A tryptophan on one of the target's helices gives this site a broad aromatic face, with a glutamate one turn away and nonpolar loop residues nearby. The target is the Aste57867_15408 protein from Aphanomyces, possibly a single domain of it, and the binder is a helical miniprotein of 79 residues.

Target sequence: MIAHRIVRSTRLHLAGVQARATPGPSPVFEALWTRMSPHVMGKPCFGVCSDFKDGSFTYLVAIEVEEGSVLPEADWVTMAIPEHDFAVFDHKGDFTTIGETWEAIMQAKDLARDFSIPSIEKYEAGLTCDGGLAIWVATKTVQ

Starting binder sequence: MRRGLLRFYAVLMGIVWYPDYEAKRRLLRLVESGDYSDEAFEEARRLVRRIAADEPEAEIERIERRVREAFEELREESR

Structure prediction before any mutation:
């Protein structure tokens, strides 16, 4: 099992741009990150996977916002991530290798994931090569 | 932060899912080296072609164009 910790999150309010995606190479990811590039430097930003269906998912590139705030651009969408237990996997290496950490997570047979809650790539210092990067996947709670 | 670097990082986000991690790391380090010469761009092109080798030629050329745009912007910003 790849090293991780269990964290009880607080509620997170995100806003940004999204599209339907599949695992694997796609111009969709570049398009979303390009669109958000004015907003993702020097502060935390997020790549969020949700609505897992038929081998696809919705991918949102987002920043944290205050609930109910006026969004920087009219076509941004919002997403609330509920308070929940997450397994947090710190990524070793630069962001171009995040697939290695995702593969290890998907191979973790003893991890009881809750796919009703979005999975989160957290870029602690924004889109940069030297910032911290972690993957947060929701776990089923005991109870 | 420089617009060229943000553009380059966004291009790299589009290639994250290719499995050639060594080529992707080399590409990232090439841009971070500060060498935006035509010779450095040709090395970046070789890496893109290696990374995206299984894609249609039009998609490879699209990625190369995005990398060139980022290099030109970085070169201009370095003046």
């Amino acid at each position: 099992m790849i090293a991780h910790r269990i964290v009880r999150s607080t509620r997170l309010h995100l806003a940004g741009v999204q599209a339907r995606a599949t695992p694997g190479p796609s111009p969709v990811f570049e398009a979303l990150w390009t669109r958000m590039s004015p907003h993702v430097m020097g502060k935390p930003c997020f790549g969020v996977c949700s609505d897992f269906k038929d081998g696809s998912f919705t991918y949102l590139v987002a920043i944290e916002v205050e609930e109910g705030s006026v969004l920087p651009e009219a076509d941004w969408v919002t997403m609330a991530i509920p308070e929940h237990d997450f397994a947090v996997f710190d990524h070793k290496g630069d962001f171009t290798t995040i697939g290695e950490t995702w593969e290890a997570i998907m191979q973790a047979k003893d991890l009881a994931r809750d796919f009703s809650i979005p999975s989160i790539e957290k870029y602690e210092a924004g889109l940069t090569c030297d910032g911290g990067l972690a993957i947060w996947v929701a776990t089923k709670t005991v109870q | 932060m420089r617009r060229g670097l943000l553009r380059f990082y966004a291009v790299l986000m589009g290639i994250v899912w290719y499995p050639d991690y060594e080529a992707k790391r080399r590409l990232l380090r090439l841009v971070e080296s500060g060498d935006y010469s035509d010779e450095a761009f040709e090395e970046a092109r070789r890496l893109v072609r290696r990374i995206a080798a299984d894609e249609p030629e039009a998609e490879i050329e699209r990625i190369e164009r995005r990398v060139r745009e980022a290099f030109e912007e970085l070169r201009e910003e370095s003046r």

Every structure and outcome here is a computed prediction, and none has been tested by experiment.

That tryptophan is the target's W33, and the glutamate is E30. The binder lays helix 1 across W33, F95 and L127, and the following loop reaches the target's P25, F29 and W102. Binder helix 2 runs along the target's stretch from D94 to E100, while helix 4 faces E30. Edits are always to the binder. Each design is built on and compared with the incumbent, the best design so far, which at first is the starting sequence.

With E55->A and R62->Q together, predicted binding suffers. The binder's E55, in a loop, only grazes the target's P27 or its neighbour P25, the computed contact being with P25, and alanine makes no lasting contact. R62, on helix 4, has a salt bridge to the target's E30 that neutral glutamine cannot replace. The binder's R66 also loses its hydrogen bond to target T34, although binder G14 gains a backbone hydrogen bond to target S26. The lost charge pair is the likelier cause, but this design does not separate the edits.

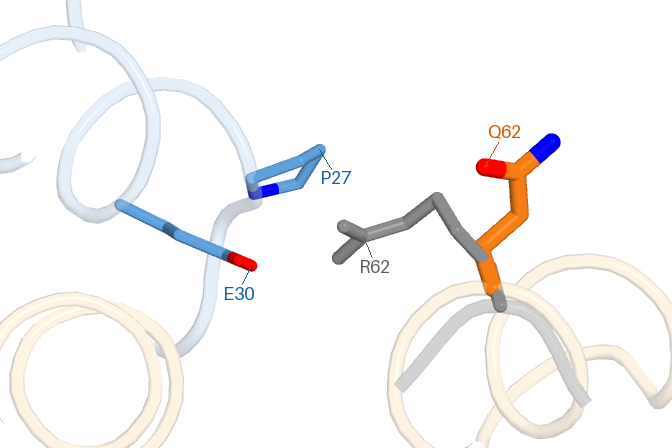
R62->Q beside the target's P27 and E30, with the old side chain in gray, the new one in orange and target residues in blue. Throughout, dashed lines are the polar contacts of just the one model drawn; a bond that most other predictions lack is treated as absent in the text.

Under M13->L, modelled binding to the target is worse. M13 projects from helix 1 toward the target's W33, F95 and L127, and leucine touches the same residues, so the contacts alone do not explain the loss. Methionine's flexible, unbranched chain may fit between the aromatic rings better than a branched one.

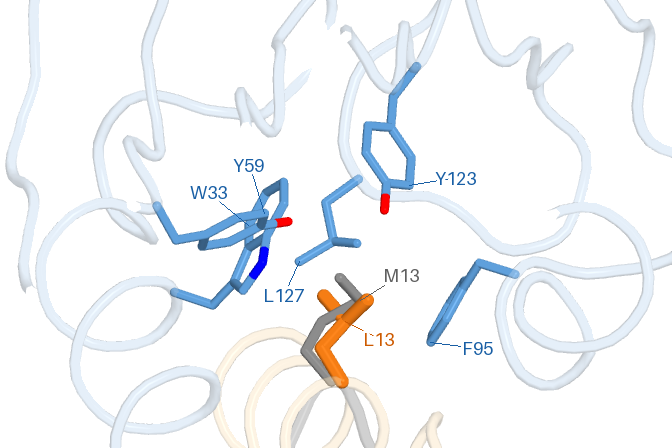
M13->L among the target's W33, Y59, F95, Y123 and L127.

The variant carrying W17->A and K24->A is expected to associate less readily than the incumbent. W17, in the loop after helix 1, spans the target's G24, P25, F29, G99 and W102, whereas alanine reaches only G24 and P25. On helix 2, A24 still touches target T96 but lacks lysine's hydrogen bond to its backbone. Binder L12 also loses T96, while M13 picks up target Y123. Either the missing ring or the missing hydrogen bond could account for the result.

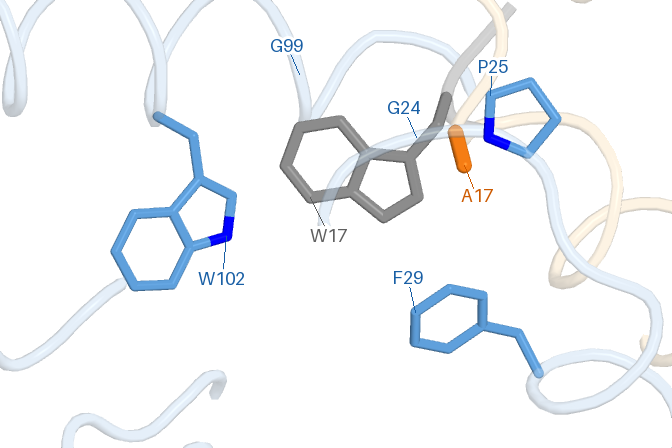
W17->A with the target's G24, P25, F29, G99 and W102.

A10->G weakens predicted binding. The methyl group of A10, on helix 1, rests against the target's W33 and T34. Glycine only brushes E30 and T34, and the hydrogen bond from binder R66 to T34 disappears. Even this small side chain seems to fill useful space, and glycine may also make the helix less stable.

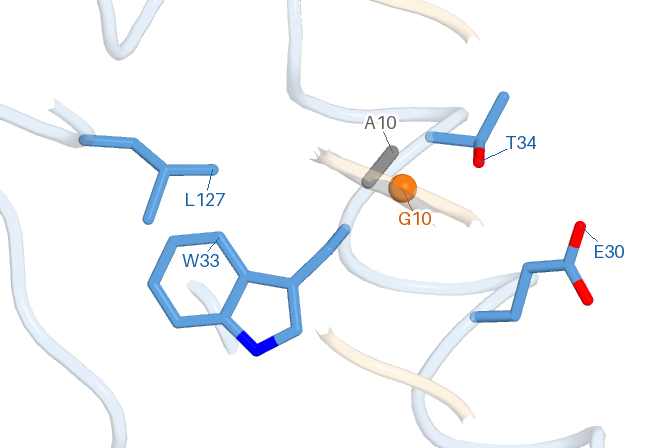
A10->G near the target's E30, W33, T34 and L127.

Following M13->F and E59->D, the modelled complex is much less stable. Phenylalanine keeps methionine's contacts with the target's W33, F95 and L127 and adds Y123. On helix 4, shortening E59 removes only a glancing contact with target P27. A rigid ring may be a poor fit at position 13, in keeping with the leucine result, though E59->D could share the blame. Touching more of the target does not by itself make a better design.

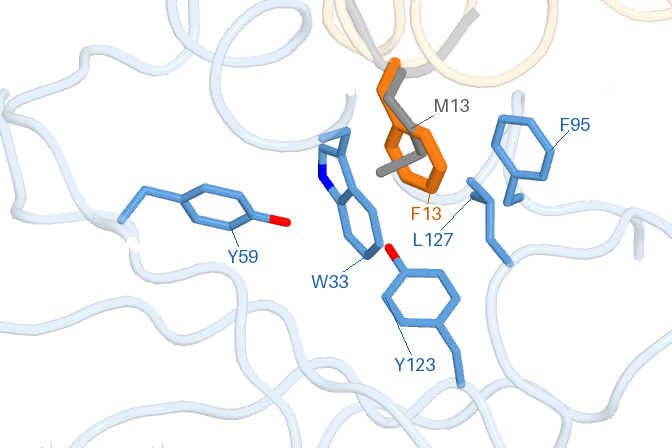
M13->F among the target's W33, Y59, F95, Y123 and L127.

Y21->E comes out as roughly neutral for predicted affinity, and the incumbent stays. Y21, on helix 2, lies against the target's T97 and E100. Glutamate keeps both contacts but brings a negative charge close to E100, while binder M13 gains target Y123. The ring appears dispensable here, and the repulsion may be softened by surrounding water.

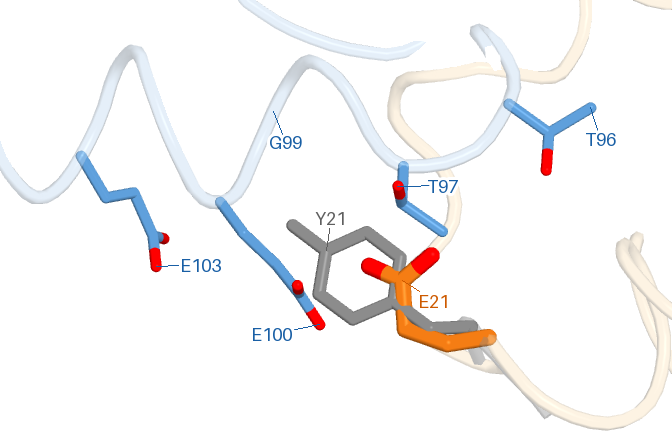
Y21->E alongside the target's T96, T97, G99, E100 and E103.

With E32->L, predicted binding improves, and this design becomes the incumbent. Position 32, farther along helix 2, meets the target's loop residue C129 both before and after the edit. Cysteine is fairly nonpolar, so leucine plausibly suits it better than a carboxylate, which is costly to draw out of water. Binder M1 also gains a contact with target T128. The designs that follow are built on L32.

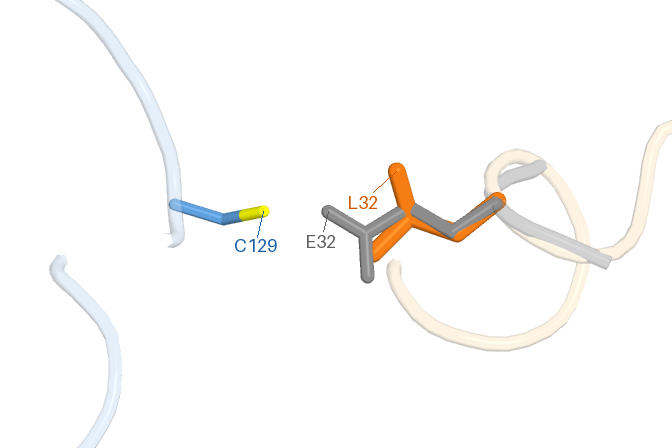
E32->L next to the target's C129.

Under V11->P and Y21->W, computed binding is far worse. Proline touches the target's E30 just as valine does, but it sits within helix 1, where it cannot donate the backbone hydrogen bond a helix needs. Tryptophan keeps target T97 and E100 and forms a hydrogen bond to E100, whose backbone the incumbent's Y21 already bonds to. Binder V16 gains target T96 and I98, W17 gains M106, and M1 loses T128. A disturbed helix is a reasonable inference, though tryptophan cannot be cleared.

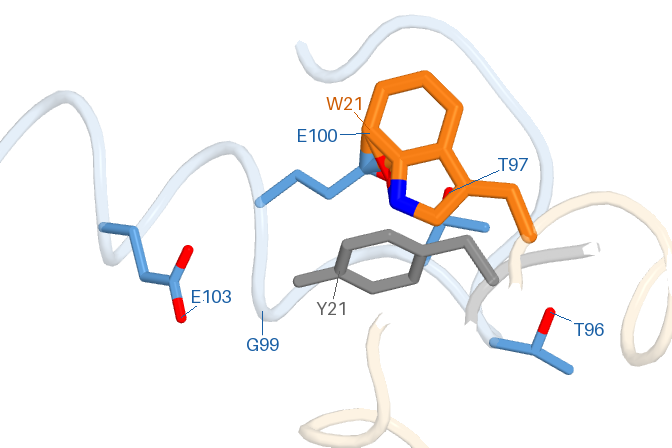
Y21->W alongside the target's T96, T97, G99, E100 and E103.

The L6->I variant is predicted to associate about as readily as the incumbent and is not kept. In the incumbent, L6 on helix 1 touches the target's S37, M41 and L127. Isoleucine retains S37 and M41 but gives up L127, and binder M1 loses target T128. Neither lost contact seems essential, and this patch appears to tolerate a change in nonpolar shape.

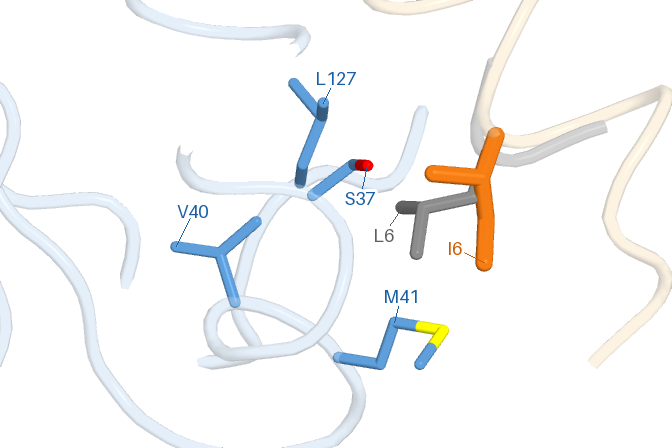
L6->I with the target's S37, V40, M41 and L127.

R66->E greatly weakens predicted binding. From helix 4, R66 lies along the target's E30, forms a salt bridge with it and donates a hydrogen bond to T34. Glutamate loses all of this and places like charges together, and binder M1 again leaves target T128. Replacing attraction with repulsion at E30 is the natural explanation.

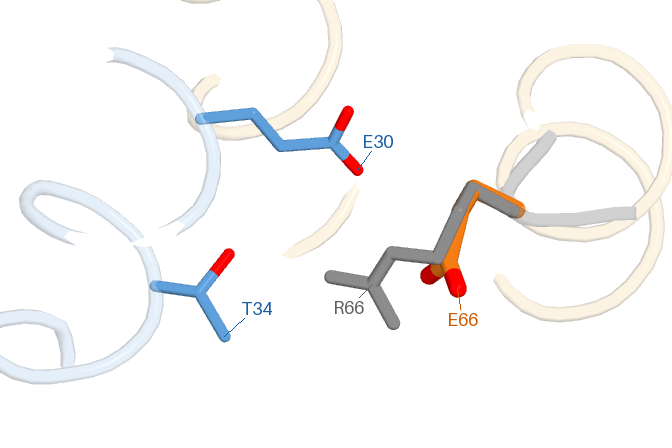
R66->E facing the target's E30 and T34.

Following R62->E, the computed complex is much less stable. The salt bridge to the target's E30 goes, and the new glutamate finds no lasting partner. Because this edit stands alone, it shows that position 62 matters in its own right. Even with R66 still present, E30 seems to want a second positive charge nearby.

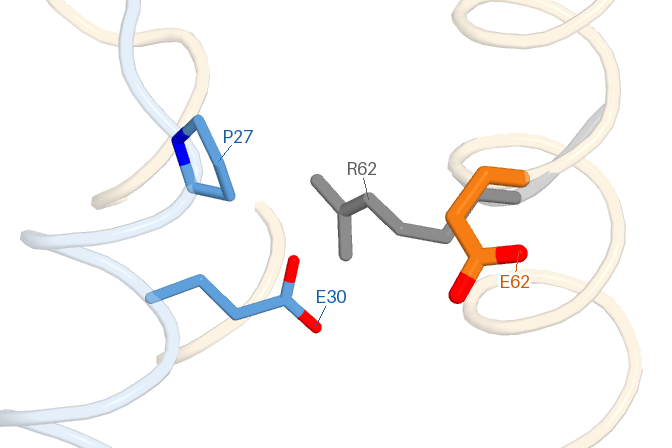
R62->E beside the target's P27 and E30.

The pair Y21->W and R62->L is strongly affinity-reducing in the prediction. This time tryptophan only skims the target's E100, without tyrosine's T97 contact or its hydrogen bond to the E100 backbone. Leucine at 62 gives up the salt bridge to target E30. Binder V16 gains contact with target T96 as K24 loses it. The result fits the other replacements of R62, but tryptophan's share remains unknown.

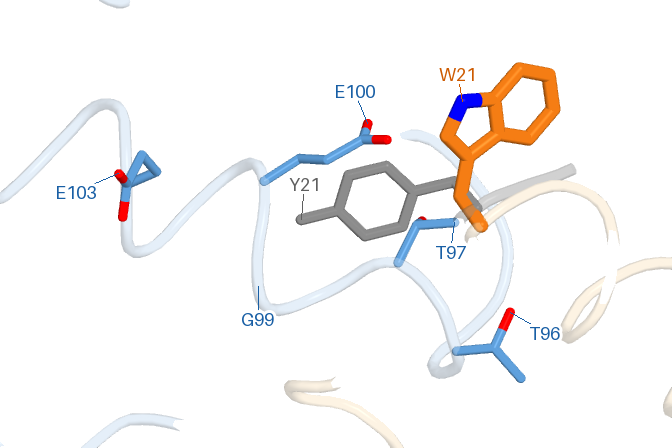
Y21->W with the target's T96, T97, G99, E100 and E103.

With L32->F, modelled binding suffers. Phenylalanine still meets the target's C129, and the only lost contact is between binder M1 and target T128, which also goes in the neutral L6->I design. The contacts therefore explain little. Since leucine does better than both glutamate and phenylalanine, this spot may prefer a nonpolar side chain of moderate size.

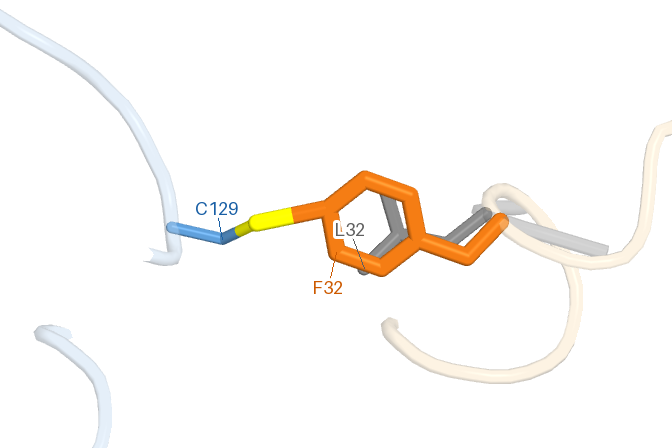
L32->F next to the target's C129.

Under L12->P and L32->I, predicted binding is far worse. In the incumbent, L12 on helix 1 lies against the target's F95 and T96, and L32 against C129. The variant cannot be placed reliably on the target, so its contacts are unknown. Proline would both remove leucine's bulk and strain the helix, making it the stronger suspect, but isoleucine at 32 is never tried alone.

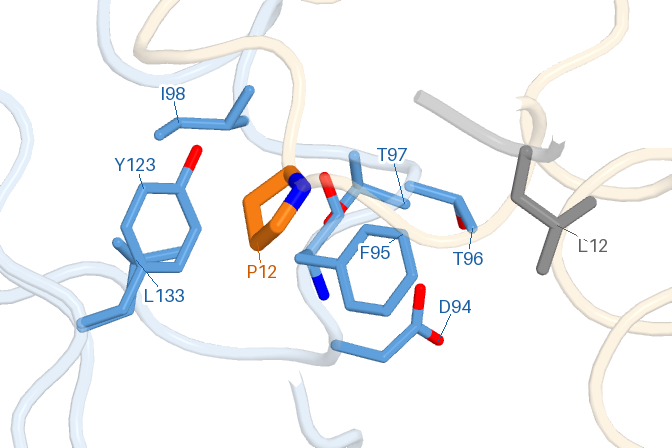
L12->P, with the variant laid onto the earlier design's pose, near the target's D94, F95, T96, T97, I98 and Y123.

The variant with L12->R and Y18->M is expected to associate far less readily than the incumbent. Again, no dependable bound arrangement emerges. Arginine puts a charge where leucine meets the target's F95 and T96, and methionine removes the loop tyrosine that lies against target P25. Both designs that replace L12 lose a well-defined complex, which suggests a need for leucine-like chemistry there, although each carries a second edit.

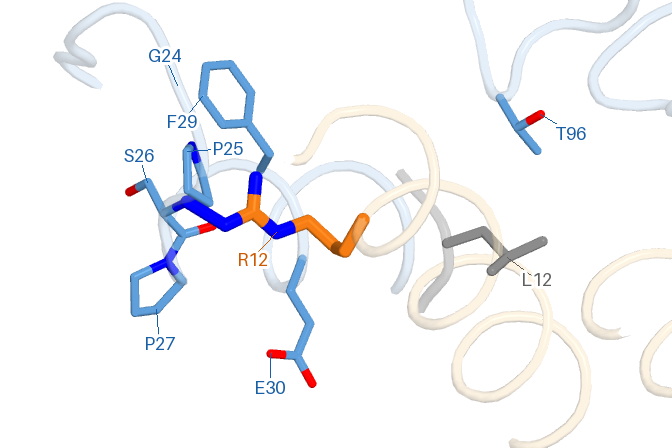
L12->R, shown with the target's G24, P25, S26, P27, F29, E30 and T96.

Together, G14->Y and W17->Q sharply weaken predicted binding. G14, on helix 1, is only marginally in contact with the target's S26, F29 and E30. Tyrosine lies against S26, P27 and E30 and forms a backbone hydrogen bond with S26. Glutamine at 17 stays near target G24 and P25, bonding to the G24 backbone, but abandons F29, G99 and W102, as alanine does. Other contacts shift too, with binder M13 trading target L127 for F29 and Y21 bonding to target E103. New polar contacts probably cannot repay the loss of the tryptophan ring, though added bulk at 14 may also hurt.

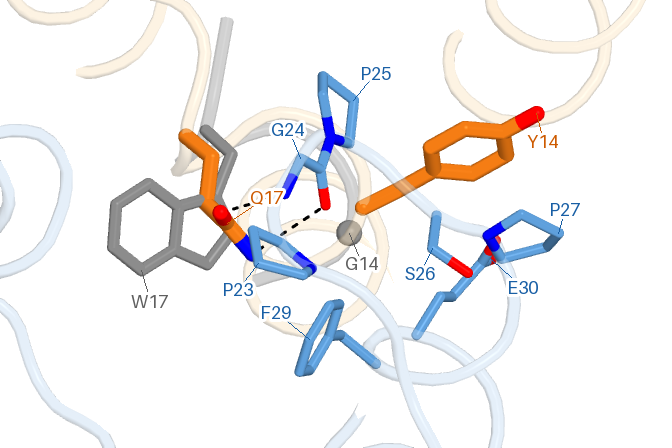
W17->Q and G14->Y along the target's P23, G24, P25, S26, P27, F29 and E30.

Following L6->M and Y21->R, the modelled complex is more stable, and both edits are carried forward. Methionine keeps the target's M41 and L127 and reaches V40 in place of S37, a more uniformly nonpolar setting. Arginine gives up target T97 and the backbone hydrogen bond, but forms a salt bridge with E100. Binder V16 gains target T96 and I98, while M1 loses T128 and Y9 loses C129. Both edits make chemical sense, but neither is isolated, and the neutral Y21->E result cautions against crediting charge alone.

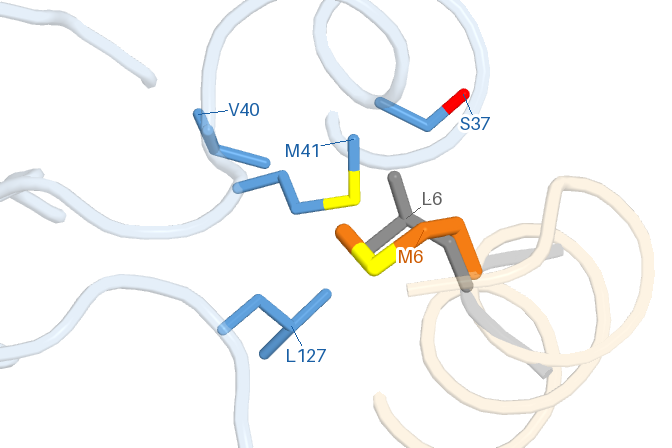
L6->M with the target's S37, V40, M41 and L127.

This last incumbent is the best design overall. It differs from the start by L6->M, Y21->R and E32->L, has a confidently modelled interface, and is predicted to bind far better than the starting design.

Final binder sequence: MRRGLMRFYAVLMGIVWYPDREAKRRLLRLVLSGDYSDEAFEEARRLVRRIAADEPEAEIERIERRVREAFEELREESR

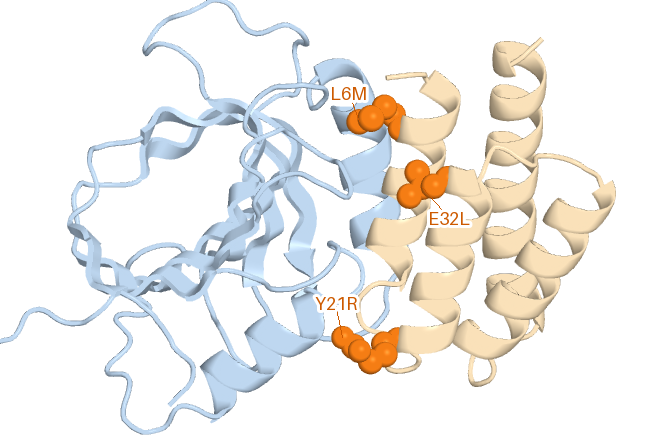
The whole final complex, with the target in pale blue, the binder in pale orange and the side chains that differ from the start as orange spheres.

The predictions favor a binder that covers the target's W33, F95 and L127 with closely fitted nonpolar side chains from an intact helix 1. On the binder, that means alanine rather than glycine at 10, methionine at 13 and probably leucine at 12. Y9 also lies on this surface but is untested. Tryptophan at 17 is worth keeping for its reach to the target's F29 and W102, though that evidence comes from paired edits. The clearest polar requirement is arginine at both 62 and 66, facing the target's E30.

Toward the edges, the predictions favor leucine at binder position 32 against the target's C129, and the combination of methionine at 6, near target V40 and M41, with arginine at 21, opposite target E100. They argue against acidic residues at 62 or 66, leucine at 13 and phenylalanine at 32. With less certainty, they also argue against proline in helix 1, a charge at 12, a ring at 13, bulk at 14, and small or polar residues at 17.